User: The target is the arsenical resistance operon repressor from Actinomycetes.

Target sequence: MSEDVTIATRQRRTKAPGDADCGTDPLCCVPLGDAGFTEADAERVANVLKAMGDPARVRVLALIRGALSGEVCVGELVEPLGLSQPTVSHHLRVMTEAGLLRRERRGSWAWYSINADRLAEIRTLLA

Starting minibinder: NSYKEYLKERIAKYSDLKKKVLEAFVDSLFKDADDPDEIFDELAEIFGDEFAMIIRIIYERKRQ

Computed backbone of the complex, before any changes:
């Protein structure tokens, strides 16, 4: 079952060296390493960082952030990146699937903007 | 120099899991990069100077 009652109770007080609450339970409430960085956090952050782990994709983020409207279409990225349109479209798909970008279709045009909530989440988790 | 040492101390306190995630990101991002300084500048624009310096510290450590 996915629920873990032990996890729900571990927030109730500050850790004490002599506290036996975690001594025999394999679901000990003491996190491994960083107290706020769980395995689920690591998976979510790693998926987004993997999508950012390419110089072209970091530059895409910078170009979109610099756009006056906060969004771009694929054609606007081809020349600044010096890449073919199919290559740019591939990068945009990867970044959208990872949640870094939002995509909105307006007729025959697709417009891309930064998912600000996802970037803020990453800043918080990596702080 | 003192703020760089402060950041090194913060990085040392990161969990092994957080360090591994950041190291994999640095490896992937700089694998084919010819101009790391452009990448650091762009990271600073997107995430701020502190994050860019953290990534630089990890990058420099891996090049030794």
């Amino acid at each position: 079952m996915s629920e873990d009652v032990t996890i729900a109770t571990r927030q109730r007080r500050t850790k004490a060296p002599g506290d036996a609450d975690c001594g025999t339970d394999p679901l000990c409430c003491v996190p491994l390493g960083d107290a706020g960085f769980t395995e689920a956090d690591a998976e979510r952050v790693a998926n987004v960082l993997k999508a950012m782990g390419d110089p072209a994709r970091v530059r895409v983020l910078a170009l979109i952030r610099g756009a006056l409207s906060g969004e771009v279409c694929v054609g606007e990225l081809v020349e600044p990146l010096g890449l073919s349109q199919p290559t740019v479209s591939h990068h945009l798909r990867v970044m959208t699937e990872a949640g870094l970008l939002r995509r909105e279709r307006r007729g025959s045009w697709a417009w891309y903007s930064i998912n600000a909530d996802r970037l803020a989440e990453i800043r918080t988790l990596l702080a | 120099n003192s703020y760089k040492e402060y950041l090194k101390e913060r990085i040392a306190k990161y969990s092994d899991l957080k360090k591994k995630v950041l190291e994999a990101f640095v490896d992937s991002l700089f694998k084919d990069a010819d101009d790391p300084d452009e990448i650091f500048d762009e990271l600073a624009e997107i995430f701020g100077d502190e994050f860019a310096m953290i990534i630089r510290i990890i990058y420099e450590r891996k090049r030794q």

Reply: All structures and outcomes here are computed predictions, not measurements.

User: Could you say whether I46→E in the binder is a favourable change for binding?

Reply: No, it is predicted to be strongly unfavourable, so the starting design remains the running best. I46, on the binder's third helix, rests against the target's L61 and A62. Glutamate keeps the L61 contact and forms a salt bridge with target R65, but leaves A62, while binder L29 loses target P55 and V58. A salt bridge probably cannot repay the cost of putting a charge into this nonpolar patch.

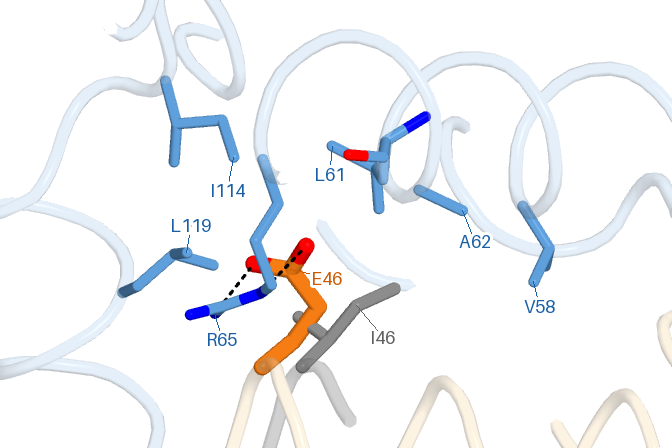
I46→E near target L61, A62 and R65, with the old side chain gray, the new one orange and target residues blue. Only one of the repeated predictions is pictured each time, with dashes for its possible hydrogen bonds; the discussion ignores those that don't recur across predictions.

User: What does L43→I do to affinity?

Reply: It lowers predicted affinity sharply and is dropped. L43, also on helix 3, sits against target V58, which isoleucine only grazes. Binder V21 loses target A46 as well. Isoleucine is as large and as greasy as leucine but branches closer to the backbone, so shape seems to matter here.

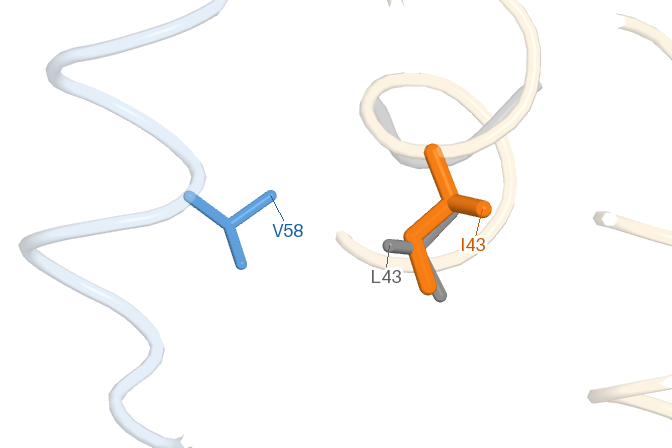
L43→I beside target V58.

User: Does I46→V bring about stronger binding than that of the running best?

Reply: Yes, stronger binding is predicted, and this becomes the running best. Valine keeps the contacts with target L61 and A62. The backbone hydrogen bond at this position switches from target R123 to R65, and binder E45 gives up its own to R65. The smaller nonpolar side chain may let the helix settle more comfortably.

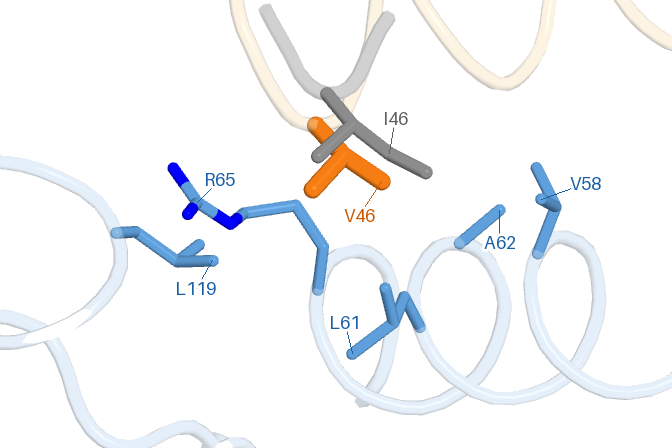
I46→V among target L61, A62, R65 and L119.

User: E45→R: good idea or bad idea for binding?

Reply: Neither, really. Predicted binding holds steady, and E45 stays. This helix 3 glutamate leans on target A62, whereas arginine only brushes A62 and R65. Reversing the charge with so little effect suggests that the acid contributes little.

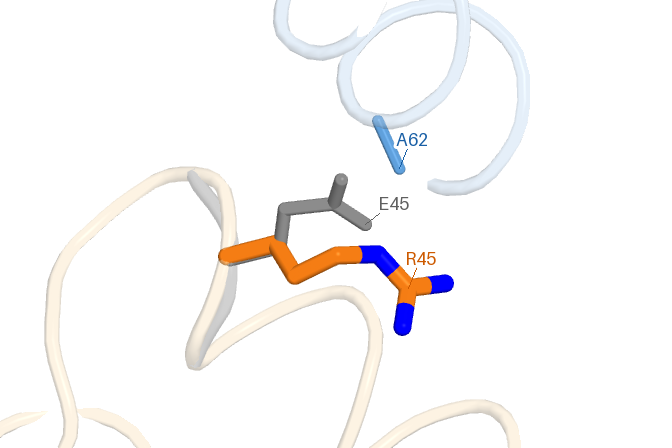
E45→R near target A62, with the old binder laid onto the new pose.

User: Would E42→V hurt how this binder sticks to the target?

Reply: Yes, it is predicted to hurt a great deal, so E42 stays. From helix 3, the glutamate lies against target R59 and A62 and forms a salt bridge with R59. Valine touches V58 and A62 but abandons R59, and binder L43 loses its contact with V58. The missing charge pair is a likely cause, perhaps together with the disturbed packing next door.

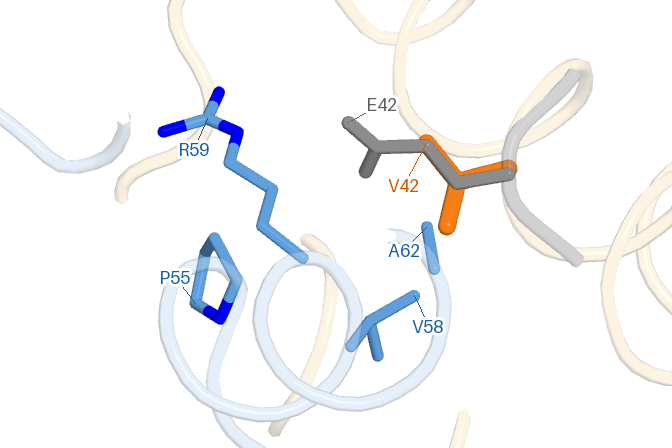
E42→V facing target V58, R59 and A62.

User: Is K18→L a favourable change?

Reply: It is neutral in the predictions and is not kept. K18, on helix 2, touches target F37 and L126 and hydrogen-bonds to the backbone of L125 and A127. Leucine loses those bonds but nestles against F37, L125 and L126, while binder R10 and Y14 gain contacts with the same end of the target. The gains plausibly offset the losses.

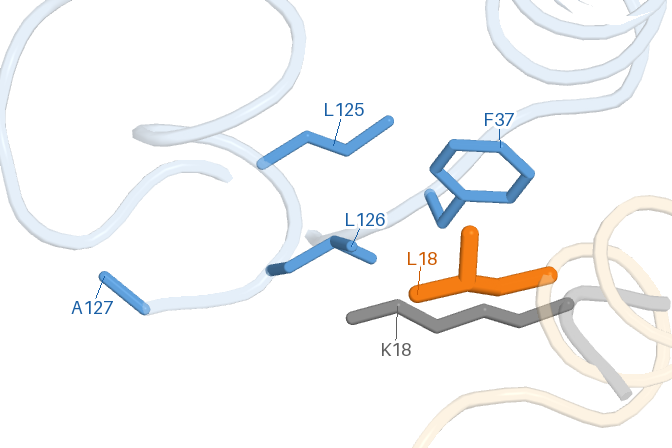
K18→L beside target F37, L125, L126 and A127.

User: What does F25→Y + L43→D do to affinity?

Reply: Predicted affinity falls steeply, and neither mutation is kept. In the running best, F25 on helix 2 covers target L49, M52 and G53, and L43 meets target V58. The mutant cannot be placed reliably on the target, so its contacts are unknown. Burying an aspartate against V58 would probably be costly, but this round cannot separate the two mutations.

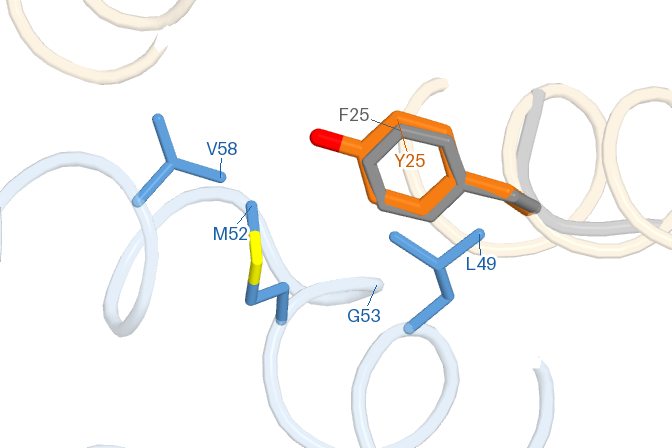
F25→Y with target L49, M52, G53 and V58.

User: Does F25→W give stronger binding than the running best?

Reply: No, modelled binding is about equal, and F25 stays. Tryptophan still covers target L49 and M52, trading the G53 contact for a hydrogen bond to the M52 backbone. Elsewhere, binder I54 reaches target A127, while binder Y14, L17 and F51 lose contacts. A larger ring appears to fit, without a net benefit.

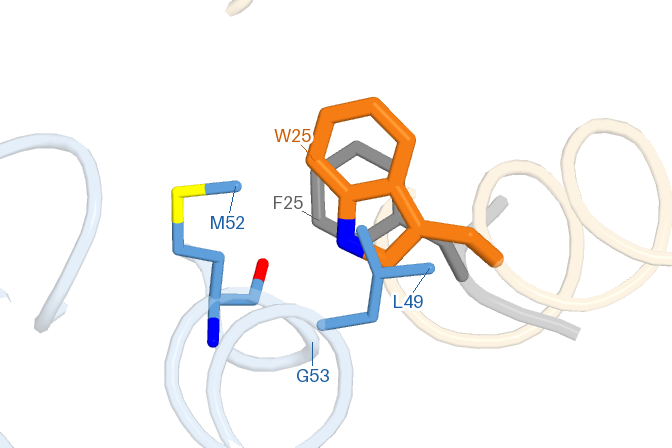
F25→W against target L49, M52 and G53.

User: E38→M + I39→F: good or bad for binding?

Reply: Bad, with a large predicted drop, so the pair is discarded. Both sit on helix 3. E38 forms a salt bridge with target R59, which methionine scarcely reaches. I39 touches target P55, and phenylalanine extends to R59 too. Binder V46 also loses its backbone hydrogen bond to target R65. The lost charge, the added bulk or both could be responsible.

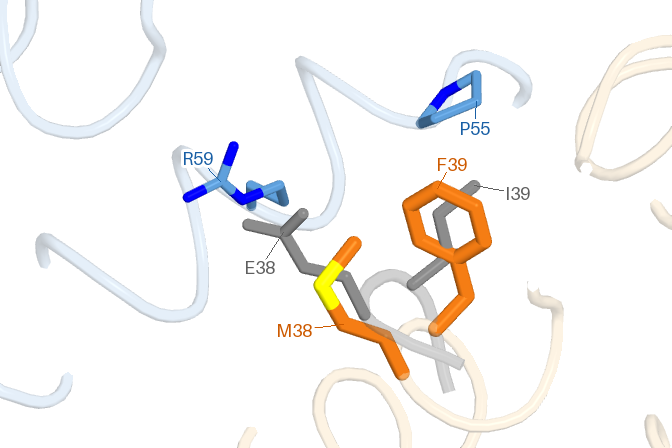
E38→M + I39→F near target P55 and R59.

User: Would E42→D + E45→I hurt binding?

Reply: No, it is actually expected to help, and both mutations join V46 in the running best. Aspartate preserves the salt bridge with target R59 and the packing against R59 and A62, and adds V58. Isoleucine keeps position 45 on target A62 and also lies along R65. A shorter acid and a nonpolar neighbour may make a snugger fit, though neither can be credited alone.

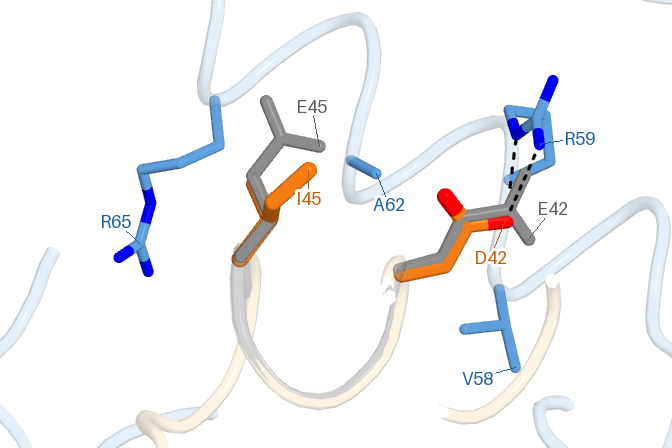
E42→D + E45→I with target V58, R59, A62 and R65, the old binder laid onto the new pose.

User: Could you say whether F25→Y + V46→L is favourable?

Reply: It is computed to be unfavourable, so the running best stands. Tyrosine retains the contacts of F25 and adds a hydrogen bond to the backbone of target M52. V46 now touches target L61, A62 and L119, and of these leucine keeps only L61. Binder L29 also loses target V58. A poorer fit for leucine would agree with valine's earlier advantage over isoleucine, but tyrosine may share the blame.

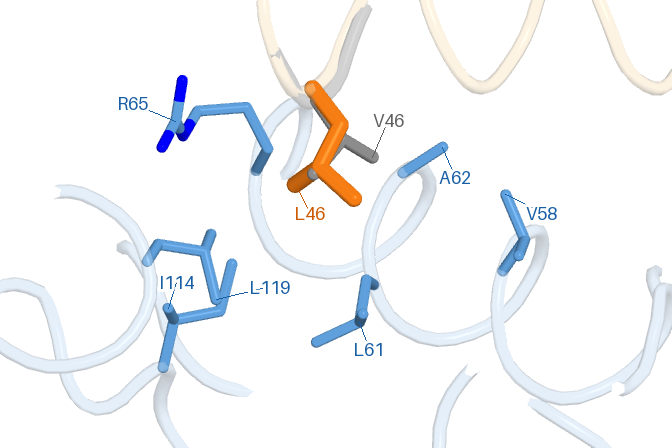
V46→L among target L61, A62, R65 and L119.

User: What does K62→M do to affinity?

Reply: Nothing meaningful is predicted, and it is not adopted. Neither lysine nor methionine at this helix 4 position makes lasting contact with the target, which probably explains the indifference.

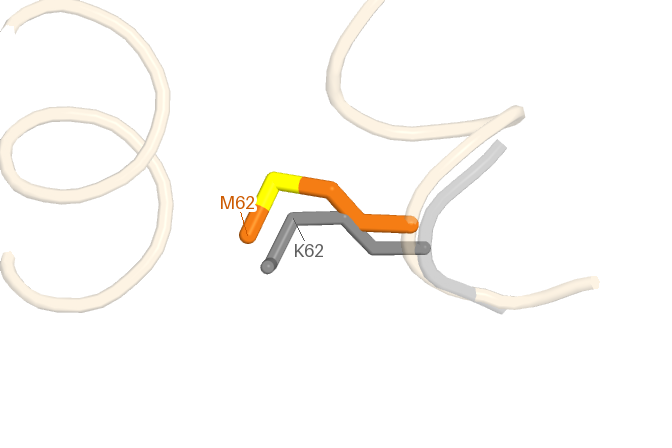
K62→M, with no target residue close enough to be drawn.

User: Does F25→V strengthen binding over the running best?

Reply: No, predicted binding weakens, so F25 stays. Valine reaches target L49 and M52 but not G53. Binder L29 loses target V58, although binder V21 gains target V45. Tryptophan also gave up G53 without a penalty, so the likelier cause is the loss of a broad aromatic surface.

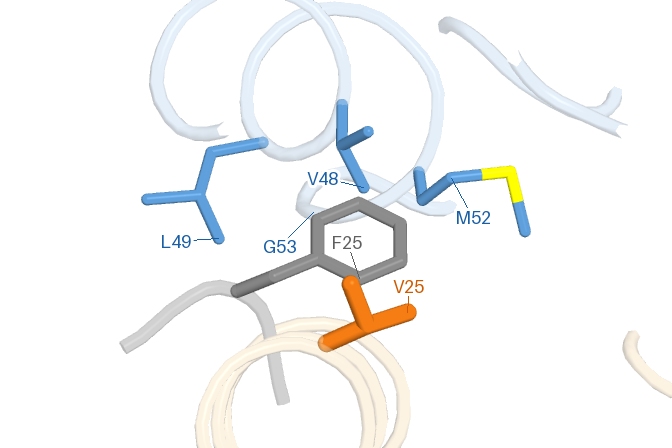
F25→V near target L49, M52 and G53.

User: K13→S + S28→D: good idea or bad?

Reply: Neither, as computed binding hardly moves, and the pair is left out. K13, on helix 1, only skims target D34, and serine has no stable contact. S28, on helix 2, touches target G53 and hydrogen-bonds to its backbone, while aspartate keeps the touch without the bond. Binder V46 also slips off target L119. None of these lost interactions appears decisive.

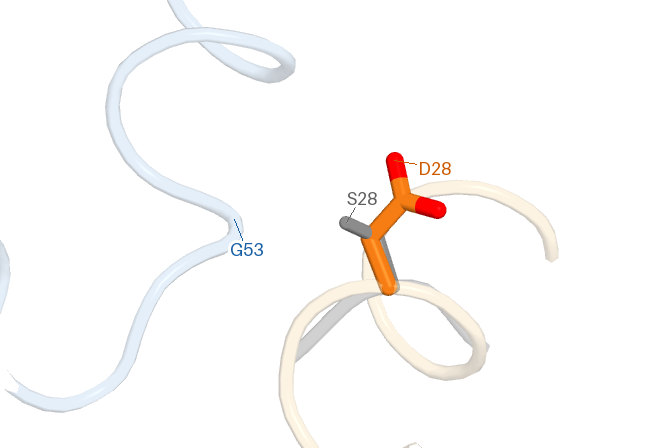
S28→D beside target G53.

User: Would E50→R hurt how the binder sticks?

Reply: No, no real effect is expected, and E50 stays. On helix 4, the glutamate makes only glancing contact with target V5 and A127. Arginine settles against A127, but binder K18 loses its hydrogen bond to that residue's backbone, which may make for an even trade.

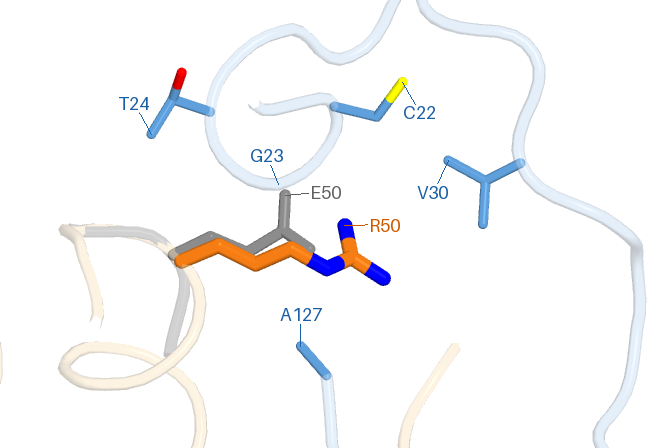
E50→R near target C22, T24, V30 and A127, with the old binder laid onto the new pose.

User: Is S28→T favourable for binding?

Reply: It is predicted to be neither favourable nor harmful, and S28 stays. Threonine remains against target G53 but lacks serine's hydrogen bond to it. As with aspartate, this suggests that the bond is dispensable.

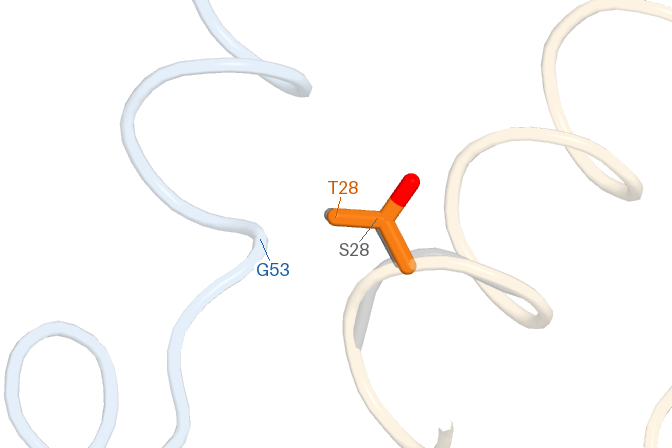
S28→T beside target G53.

User: Which design comes out best overall?

Reply: The one carrying E42→D + E45→I + I46→V, all on helix 3. It is predicted to bind better than the starting design, and its interface is modelled with confidence.

Final sequence: NSYKEYLKERIAKYSDLKKKVLEAFVDSLFKDADDPDEIFDDLAIVFGDEFAMIIRIIYERKRQ

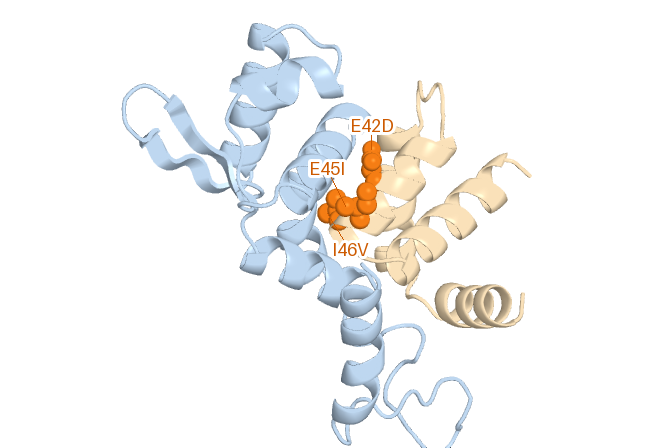
The final complex, with the target pale blue, the binder pale orange and the side chains that differ from the start as orange spheres.

User: What does this target want from a binder?

Reply: The predictions favour closely fitted nonpolar side chains along the target's V58, L61 and A62, with acids beside its R59. On binder helix 3, that means leucine at 43, valine at 46 and an acid at 42, where aspartate does best in company with isoleucine at 45. E38 and I39 are worth keeping, though they are only changed together.

On helix 2, position 25 favours an aromatic ring over target L49 and M52, with phenylalanine and tryptophan about equal. Binder L17, V21, L22, L29, F47 and F51 supply further nonpolar contacts but are untested. Positions 13, 18, 28, 50 and 62 tolerate the mutations tried, without gain.

The predictions argue against putting charge into the nonpolar patch, removing the acids that pair with target R59, or shrinking the ring at 25. Even conservative swaps need care, since isoleucine is predicted to bind less well than valine at 46 and far less well than leucine at 43.